# Mutations in an antibody Fv modelled against a phosphate-binding protein

The target was the phosphate ABC transporter substrate-binding protein of Poseidonibacter ostreae, and the sequence used may be a single domain of it. The site was a largely polar surface of loop, helix and strand. All structures and binding effects were predicted by a model, and experiments might show otherwise.

Target sequence: MFLFFSINLNASSLAVIVSKDSSIENISKKELSKIFLSKTKKLPNGDKSLTLEYINKKYQSEFYKIVCNKNEKQLKKYWAKMIFTGRGQPPKKLKSIEELISFVQNNKNAISYIPTSHMNDNLKIIMEIR

Starting antibody Fv: VH: QVQLKQSDAELVKPGASVKISCKASGYTFTLNIMHWVKQKPEQGLDWIGYINPFTGNIKYNEKFKDKVTLTADKSSSTASMHLNSLTSEDSAVYFCKRDNSPPSYWGQGTTLTVSS VL: DILMTQSHKFMSTSVGDRVSITCKASQDVRIYLAWYQQKPGRSPKVLIYSISYRNTGVPDRFTGSGSGTDFTLTISNVQSEDLTDYFCQQSLRYPYTFGVGTKLELK

Co-folded model of the target and the binder:
């Protein structure tokens, strides 16, 4: 006999974050894609973007598939071309989520994404993913 | 381990000023924002404001803007709250708290008694 | 200012029971909702942050739920040490605001 279990999931597994001191209140998926694919160097408010992420294969795959419509293979190919042609660099990668959060809350031009379980009161969610 | 150690209880007269300190240890002081909260007996909690020790940025609850001054000293890892022109309405327990989840940390509280 | 309303200042329960404490915000606070426990003479302790995430070391008998303006802290299998004060806090907009609290008492 096979039982189906209802799993209670949170509405979103990732949050796109800026500092609470940032003037940005929200962002479109299209604008977010341009920033994280290095198609623009600017945030929606015109400030220079400090684009960051922390190293986590699961969350990176989820973010880029949903926001940029790129799987891991497509993303690797995209960055290889961008780097080779000198047109852009991937976001700065940090190994520690604690360092990432601290950087974002201390820099009003920083933008990143984190699991929603790591939110704190010094960060502002400007888009929820899933 | 993270600890927020607050200065001792104060008994002061009306009209005086007082400084309540909060010394942080067990983490890099500038990586987290420090918040201050007031609790009067049999009443709720009031958020006073925060200071970002890295940037120096401060946000006050408007109701405390003229009462309170927040400072942070990176060299001693100490956040401080200065209260001026004290009245009996300022008698309360005052907490510093490190904003974060997880884990969130609160100081032990500093009792301020304003009495003639 | 966002008003946080806990409709019951006191609630009576028995050890082993399940109790639900409610909190209502005057406007949508999104995920910026936390629950605190405070024992007499002690500083507050966060139980739940971002609506439903338990803080480190918090027993799984504490669960948070809700959305928008309506939030619930549920304590299953109430223990004697749980008979104390609980309050909610919003952190969406300045000034941050707290509920006045709900005291959980022995029936």
């Amino acid at each position: 006999m096979f039982l189906f279990f209802s799993i209670n999931l949170n509405a979103s597994s990732l949050a796109v974050i800026v500092s609470k001191d940032s003037s940005i209140e929200n962002i479109s998926k299209k604008e977010l894609s341009k920033i994280f694919l290095s198609k623009t160097k600017k945030l929606p408010n015109g400030d220079k973007s400090l684009t960051l992420e922390y190293i986590n294969k699961k969350y990176q795959s989820e973010f880029y598939k949903i926001v940029c419509n790129k799987n891991e293979k497509q993303l690797k190919k995209y960055w290889a071309k961008m780097i080779f042609t000198g047109r852009g660099q991937p976001p700065k990668k940090l190994k520690s989520i604690e360092e990432l959060i601290s950087f974002v809350q201390n820099n009003k031009n920083a933008i990143s994404y984190i699991p929603t379980s790591h939110m704190n009161d010094n960060l502002k969610i400007i888009m929820e993913i899933r | 381990q993270v600890q927020l150690k607050q200065s001792d209880a104060e008994l002061v007269k009306p009209g005086a000023s007082v400084k309540i300190s909060c010394k942080a240890s067990g983490y890099t002081f500038t990586l987290n924002i420090m918040h201050w909260v007031k609790q009067k007996p049999e009443q709720g909690l009031d958020w006073i404001g925060y200071i970002n020790p890295f940037t120096g940025n401060i946000k006050y609850n408007e109701k405390f803007k003229d009462k309170v001054t927040l400072t942070a000293d990176k060299s001693s890892s100490t956040a401080s709250m200065h209260l001026n022109s004290l009245t009996s309405e300022d008698s309360a327990v005052y907490f510093c708290k490190r904003d974060n989840s997880p884990p969130s940390y609160w100081g032990q509280g500093t009792t301020l008694t304003v009495s003639s | 200012d966002i008003l946080m309303t806990q409709s019951h200042k006191f609630m009576s329960t028995s050890v082993g029971d399940r109790v639900s404490i409610t909190c209502k915000a005057s406007q949508d606070v999104r995920i910026y909702l936390a629950w605190y426990q405070q024992k007499p003479g002690r500083s507050p302790k966060v139980l739940i942050y971002s609506i439903s995430y338990r803080n480190t070391g918090v027993p799984d008998r504490f669960t948070g739920s809700g959305s928008g303006t309506d939030f619930t802290l549920t304590i299953s299998n109430v223990q004697s040490e749980d008979l104390t004060d609980y309050f909610c806090q919003q952190s969406l907009r300045y000034p941050y605001t707290f509920g006045v609290g709900t005291k959980l008492e022995l029936k």

Numbering is sequential along each chain and follows no antibody scheme. The site comprised target loop residues K20, E25 and T116 to N122, a helical face between E98 and N106, and the strand from L123 to I125. Each candidate was made from the running best, initially the starting design, and compared with it.

## The N122 contact and CDR-L2

The first candidate combined heavy-chain I33T with light-chain S50Y, and predicted affinity decreased sharply. Heavy-chain I33 had packed against target N122, while light-chain S50 had only grazed target M119. The candidate could not be placed on the target with confidence, so its contacts were unknown. The smaller, more polar threonine may have given up packing, or the tyrosine may have been too bulky.

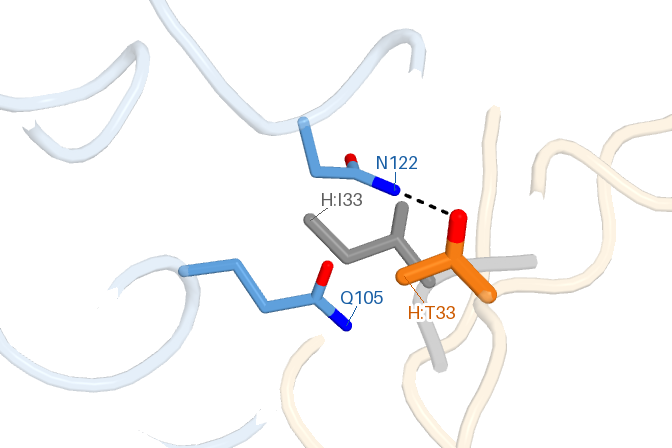
Heavy-chain I33T is shown with target Q105 and N122, with the old side chain in gray, the new one in orange and target residues in blue. Throughout, dashed lines are the polar contacts of just the one model drawn; only those that persist from model to model count as bonds in the text.

Heavy-chain I33V with light-chain S50V also gave much weaker predicted binding, again without a reliable pose. Valine kept the hydrophobic character of heavy-chain I33 but shortened its reach toward target N122. Both results fit a need for bulk there, although each candidate also replaced the small light-chain serine near target M119. The starting design remained the running best.

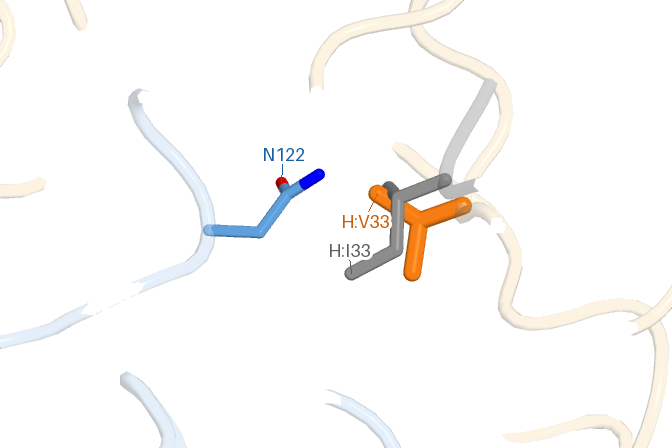
Heavy-chain I33V, laid onto the earlier design's pose, is shown with target N122.

## The target strand and helical face

Light-chain Y32E and Y94Q together were computed to be strongly unfavorable. In CDR-L1, light-chain Y32 had hydrogen-bonded to the backbone of target I125, whereas light-chain Y94 in CDR-L3 had scarcely reached target K20. No dependable complex emerged. Losing the first tyrosine seemed the likelier cause, since glutamate is shorter and cannot ordinarily donate a hydrogen bond.

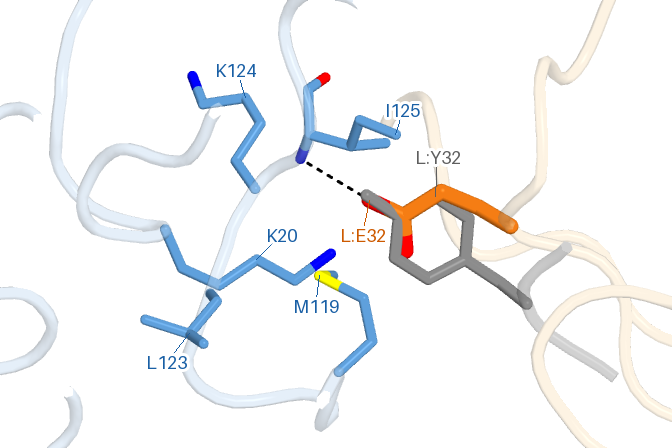
Light-chain Y32E is shown with target K20, M119, L123, K124 and I125.

Pairing heavy-chain L31V with light-chain Y32F was expected to reduce affinity greatly, and the binding mode became uncertain. Phenylalanine kept the ring but lacked the hydroxyl that presumably bonded to the target I125 backbone. Heavy-chain L31 had packed on target S102 and bonded to it through its own backbone. Valine could in principle keep that bond, but might pack less well.

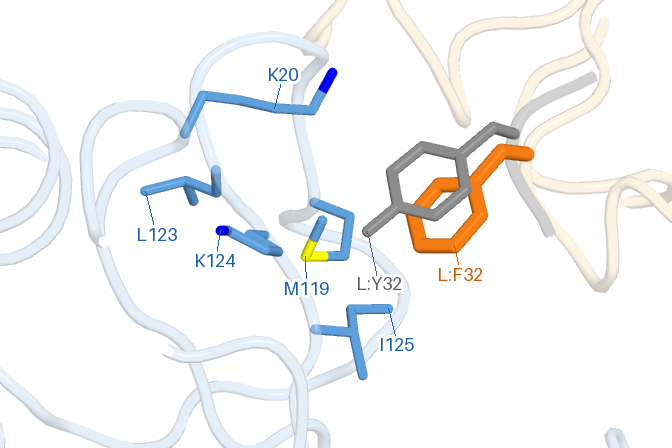
Light-chain Y32F, laid onto the earlier design's pose, is shown with target K20, M119, L123, K124 and I125.

The candidate carrying heavy-chain L31R and T55I was far inferior by the score. Both original residues had rested on the helical face, heavy-chain L31 on target S102 and heavy-chain T55 on target N106. Arginine might have suited the nearby target E98 and E99, but no trustworthy pose supported such a pairing. Leucine may simply have fitted better, or isoleucine may have been a poor neighbor for the target asparagine.

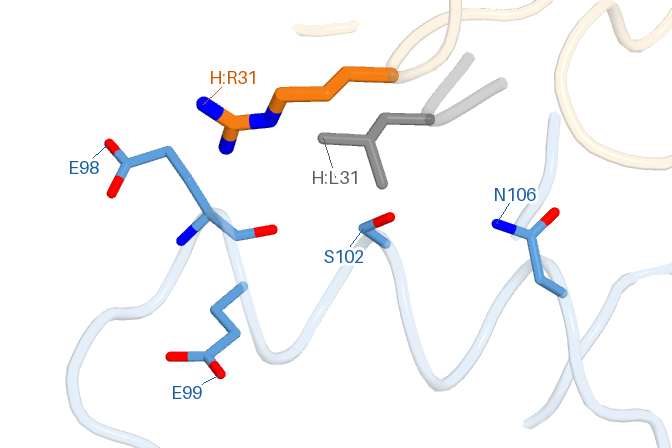
Heavy-chain L31R is shown with target E98, E99, S102 and N106.

## The polar center and its margins

With heavy-chain D99Q and light-chain S91H, predicted affinity fell steeply and the complex was not confidently modelled. Heavy-chain D99 in CDR-H3 had hydrogen-bonded to target N122. Light-chain S91 in CDR-L3 had packed against and bonded to target D121, while its backbone bonded to target K20. Both replacements were larger and may have disturbed these closely spaced polar contacts. The starting design was still the running best.

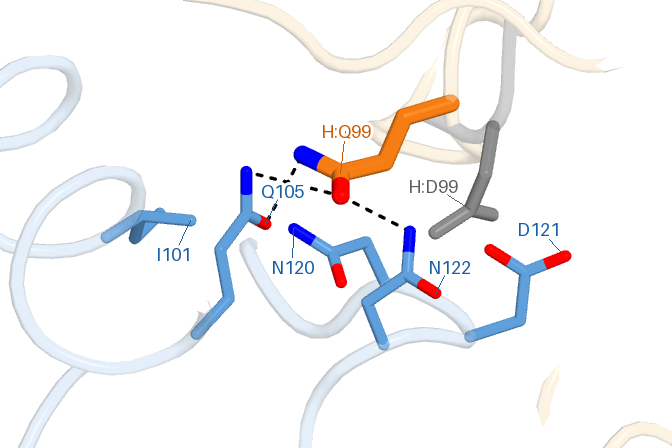
Heavy-chain D99Q is shown with target I101, Q105, N120, D121 and N122.

Heavy-chain N32Y with light-chain L92R gave stronger predicted binding, and this candidate became the running best. Heavy-chain position 32 exchanged a marginal contact with target Q105 for an equally marginal one with target E98. Light-chain R92 only brushed target K20, as the leucine had. Elsewhere, heavy-chain F54 stopped packing on target N106. These contacts did not explain the gain, and neither mutation could be credited alone.

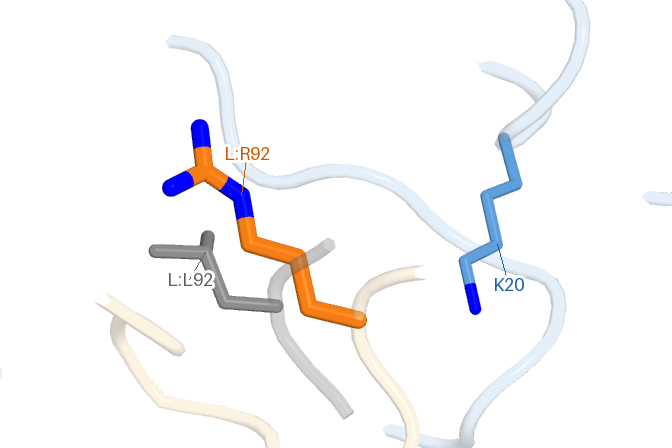
Light-chain L92R is shown with target K20.

## Light-chain Y53 and the loop at T116 and S117

Adding heavy-chain D99T and light-chain Y53R was computed to be highly unfavorable, although a pose was obtained. The threonine packed on target N120 and bonded to target D121, replacing the aspartate's bond to target N122. Light-chain Y53 had packed on target T116 and S117; the arginine still packed on S117 and formed a hydrogen bond to T116.

Other contacts moved as well. Light-chain S91 lost its bond to target D121, and heavy-chain F54 returned to target N106. Light-chain Y32, which in the running best bonded to the backbone of target L123, switched back to I125. The new hydrogen bonds apparently did not compensate for the lost ones and the missing aromatic ring.

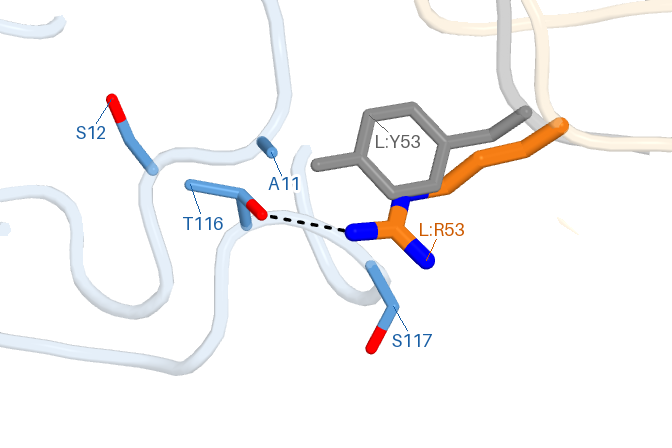
Light-chain Y53R is shown with target A11, S12, T116 and S117.

Predicted binding was also much weaker with heavy-chain D99P and light-chain Y53I, which yielded no credible placement. Proline had no side-chain group able to bond to target N122 and would constrain the CDR-H3 backbone. Isoleucine was hydrophobic but lacked the flat ring that had lain against target T116 and S117.

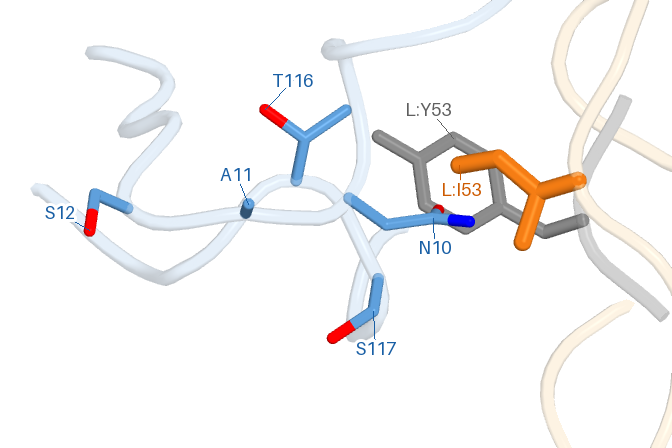
Light-chain Y53I is shown with target N10, A11, S12, T116 and S117.

Light-chain Y53E and S91D caused a large decrease in predicted affinity and left the pose unresolved. Glutamate again removed the ring from target T116 and S117. Aspartate put a negative charge where serine had bonded to the acidic target D121, making repulsion plausible. The running best remained the design with heavy-chain Y32 and light-chain R92.

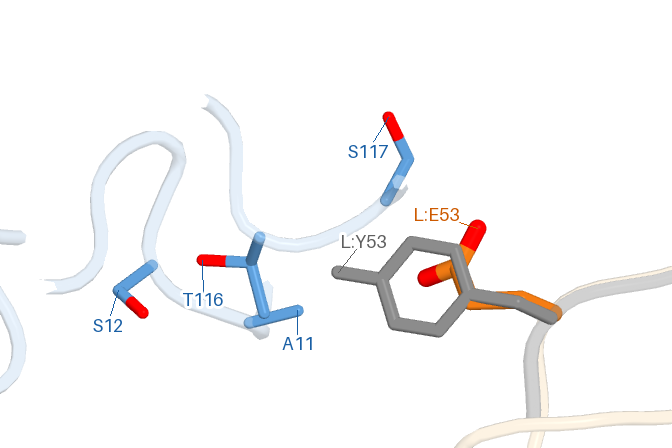
Light-chain Y53E, laid onto the earlier design's pose, is shown with target A11, S12, T116 and S117.

## CDR-H1 and the light-chain contacts

Heavy-chain I33F with light-chain S91T was expected to enhance affinity, and both mutations were carried into the running best. Phenylalanine kept the isoleucine's packing on target N122 and extended it to target Q105. Threonine preserved the serine's contacts: the backbone bond to target K20, and the packing and hydrogen bond with target D121. A broad ring lying against neighboring amide side chains offered a plausible explanation, though the threonine's extra methyl group may also have contributed.

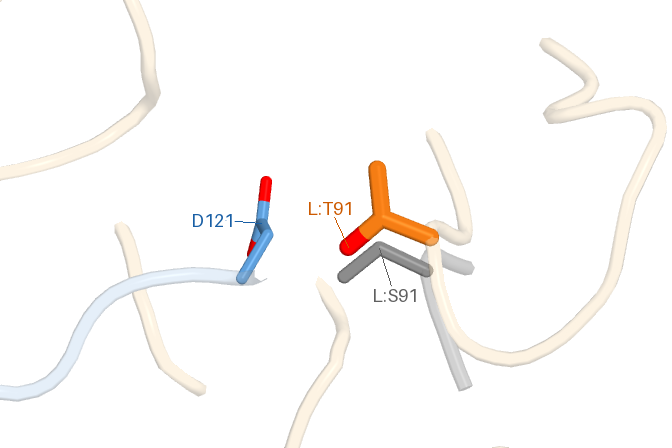
Light-chain S91T is shown with target D121.

Heavy-chain F33Q combined with light-chain Y32E was far inferior by the score, with no reliable complex to inspect. Heavy-chain F33 had covered target Q105 and N122. Light-chain Y32 had by then packed on target K20 and D121 while bonding to the target L123 backbone. Flexible polar side chains probably could not replace this ring packing, and the glutamate may also have been repelled by target D121.

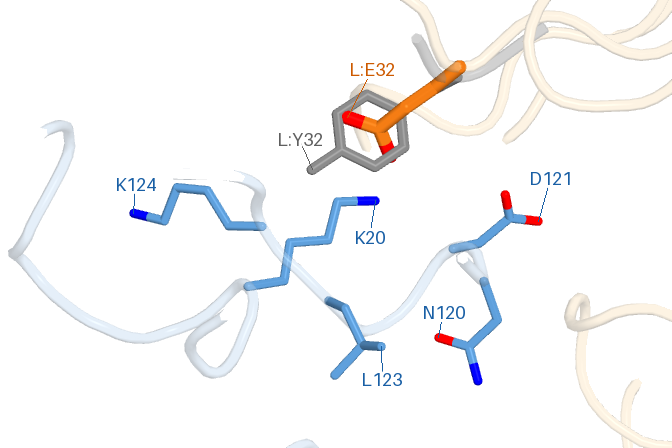
Light-chain Y32E, laid onto the earlier design's pose, is shown with target K20, N120, D121, L123 and K124.

For heavy-chain L31Y with light-chain Y53N, predicted affinity dropped substantially and the pose was uncertain. Heavy-chain L31 had packed on target S102, with its backbone now bonded to target Q105. Tyrosine, like valine and arginine before it, may have matched this spot less well than leucine. Asparagine offered much less surface to target T116 and S117 than the light-chain tyrosine had.

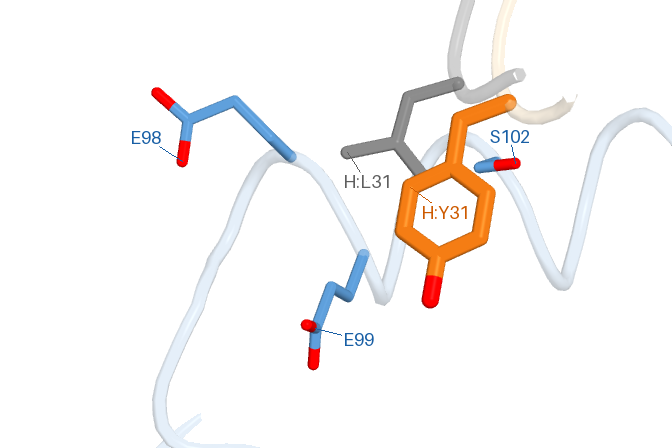
Heavy-chain L31Y, laid onto the earlier design's pose, is shown with target E98, E99 and S102.

## CDR-H2, CDR-H3 and CDR-L2

Heavy-chain N52P and light-chain I51Y were together expected to reduce affinity severely, and the candidate could not be positioned reliably. Proline removed the amide of heavy-chain N52, which had hydrogen-bonded to target N106, and may have distorted CDR-H2. Light-chain I51 had made no steady target contact, so the tyrosine may have acted indirectly, if at all, by reshaping CDR-L2.

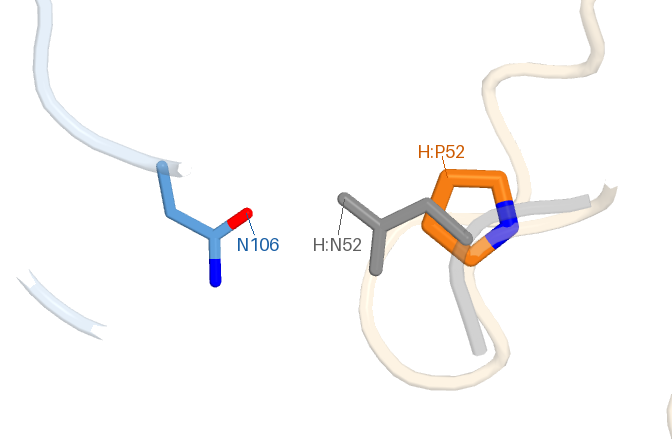
Heavy-chain N52P, laid onto the earlier design's pose, is shown with target N106.

Heavy-chain P102H with light-chain Y53V gave far weaker predicted binding and no convincing pose, so the running best was kept. Heavy-chain P102 had packed on target H118, and histidine may have loosened CDR-H3 or crowded that contact. Valine shrank the surface facing target T116 and S117. Every replacement of light-chain Y53 had fared badly, though always alongside another mutation.

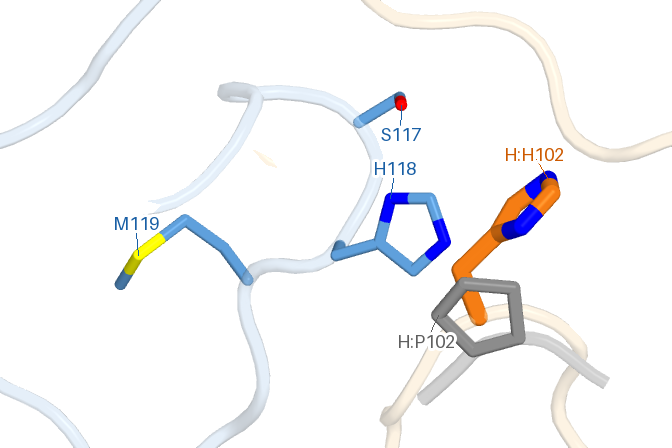
Heavy-chain P102H is shown with target S117, H118 and M119.

## The resulting interface

The best design overall carried heavy-chain N32Y and I33F with light-chain S91T and L92R. Its predicted binding was much stronger than that of the starting design, and its interface was modelled with moderate confidence.

Final antibody Fv: VH: QVQLKQSDAELVKPGASVKISCKASGYTFTLYFMHWVKQKPEQGLDWIGYINPFTGNIKYNEKFKDKVTLTADKSSSTASMHLNSLTSEDSAVYFCKRDNSPPSYWGQGTTLTVSS VL: DILMTQSHKFMSTSVGDRVSITCKASQDVRIYLAWYQQKPGRSPKVLIYSISYRNTGVPDRFTGSGSGTDFTLTISNVQSEDLTDYFCQQTRRYPYTFGVGTKLELK

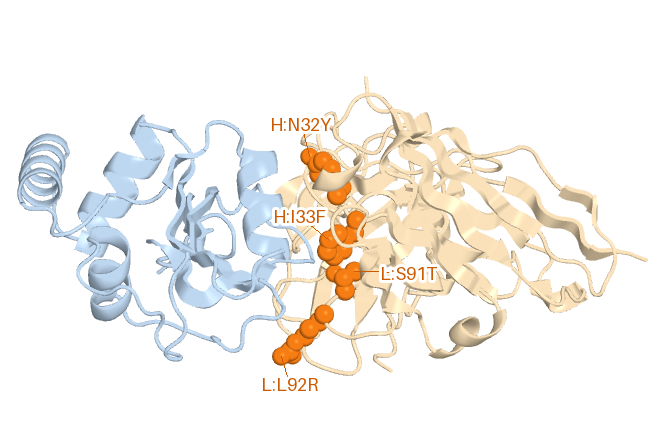
The whole final complex is shown with the target in pale blue, the binder in pale orange and the side chains that differ from the start as orange spheres.

Because mutations came in pairs, preferences at single positions remained inferences. At the polar center, the predictions favored a small hydroxyl-bearing residue at light-chain 91 for target D121, aspartate at heavy-chain 99 for target N122, and a broad hydrophobic ring at heavy-chain 33 against target Q105 and N122. Around the center, they favored tyrosine at light-chain 32 for target K20, D121 and the strand backbone, and at light-chain 53 for target T116 and S117. They also favored keeping heavy-chain L31 on target S102, heavy-chain N52 bonded to target N106, and heavy-chain P102 on target H118.

Several positions that were never mutated completed the modelled interface. Light-chain R30 formed a salt bridge with target E25, light-chain I31 packed on target I125, and light-chain Y49 and Y96 bonded to target S117 and K20, respectively. Heavy-chain N100 bonded to target D121, and heavy-chain S101 packed on target N120.

The predictions argued against removing the contacting aromatic rings, shrinking heavy-chain 33, putting bulk at light-chain 91 or acidic light-chain residues beside target D121, and replacing hydrogen-bonding residues with proline.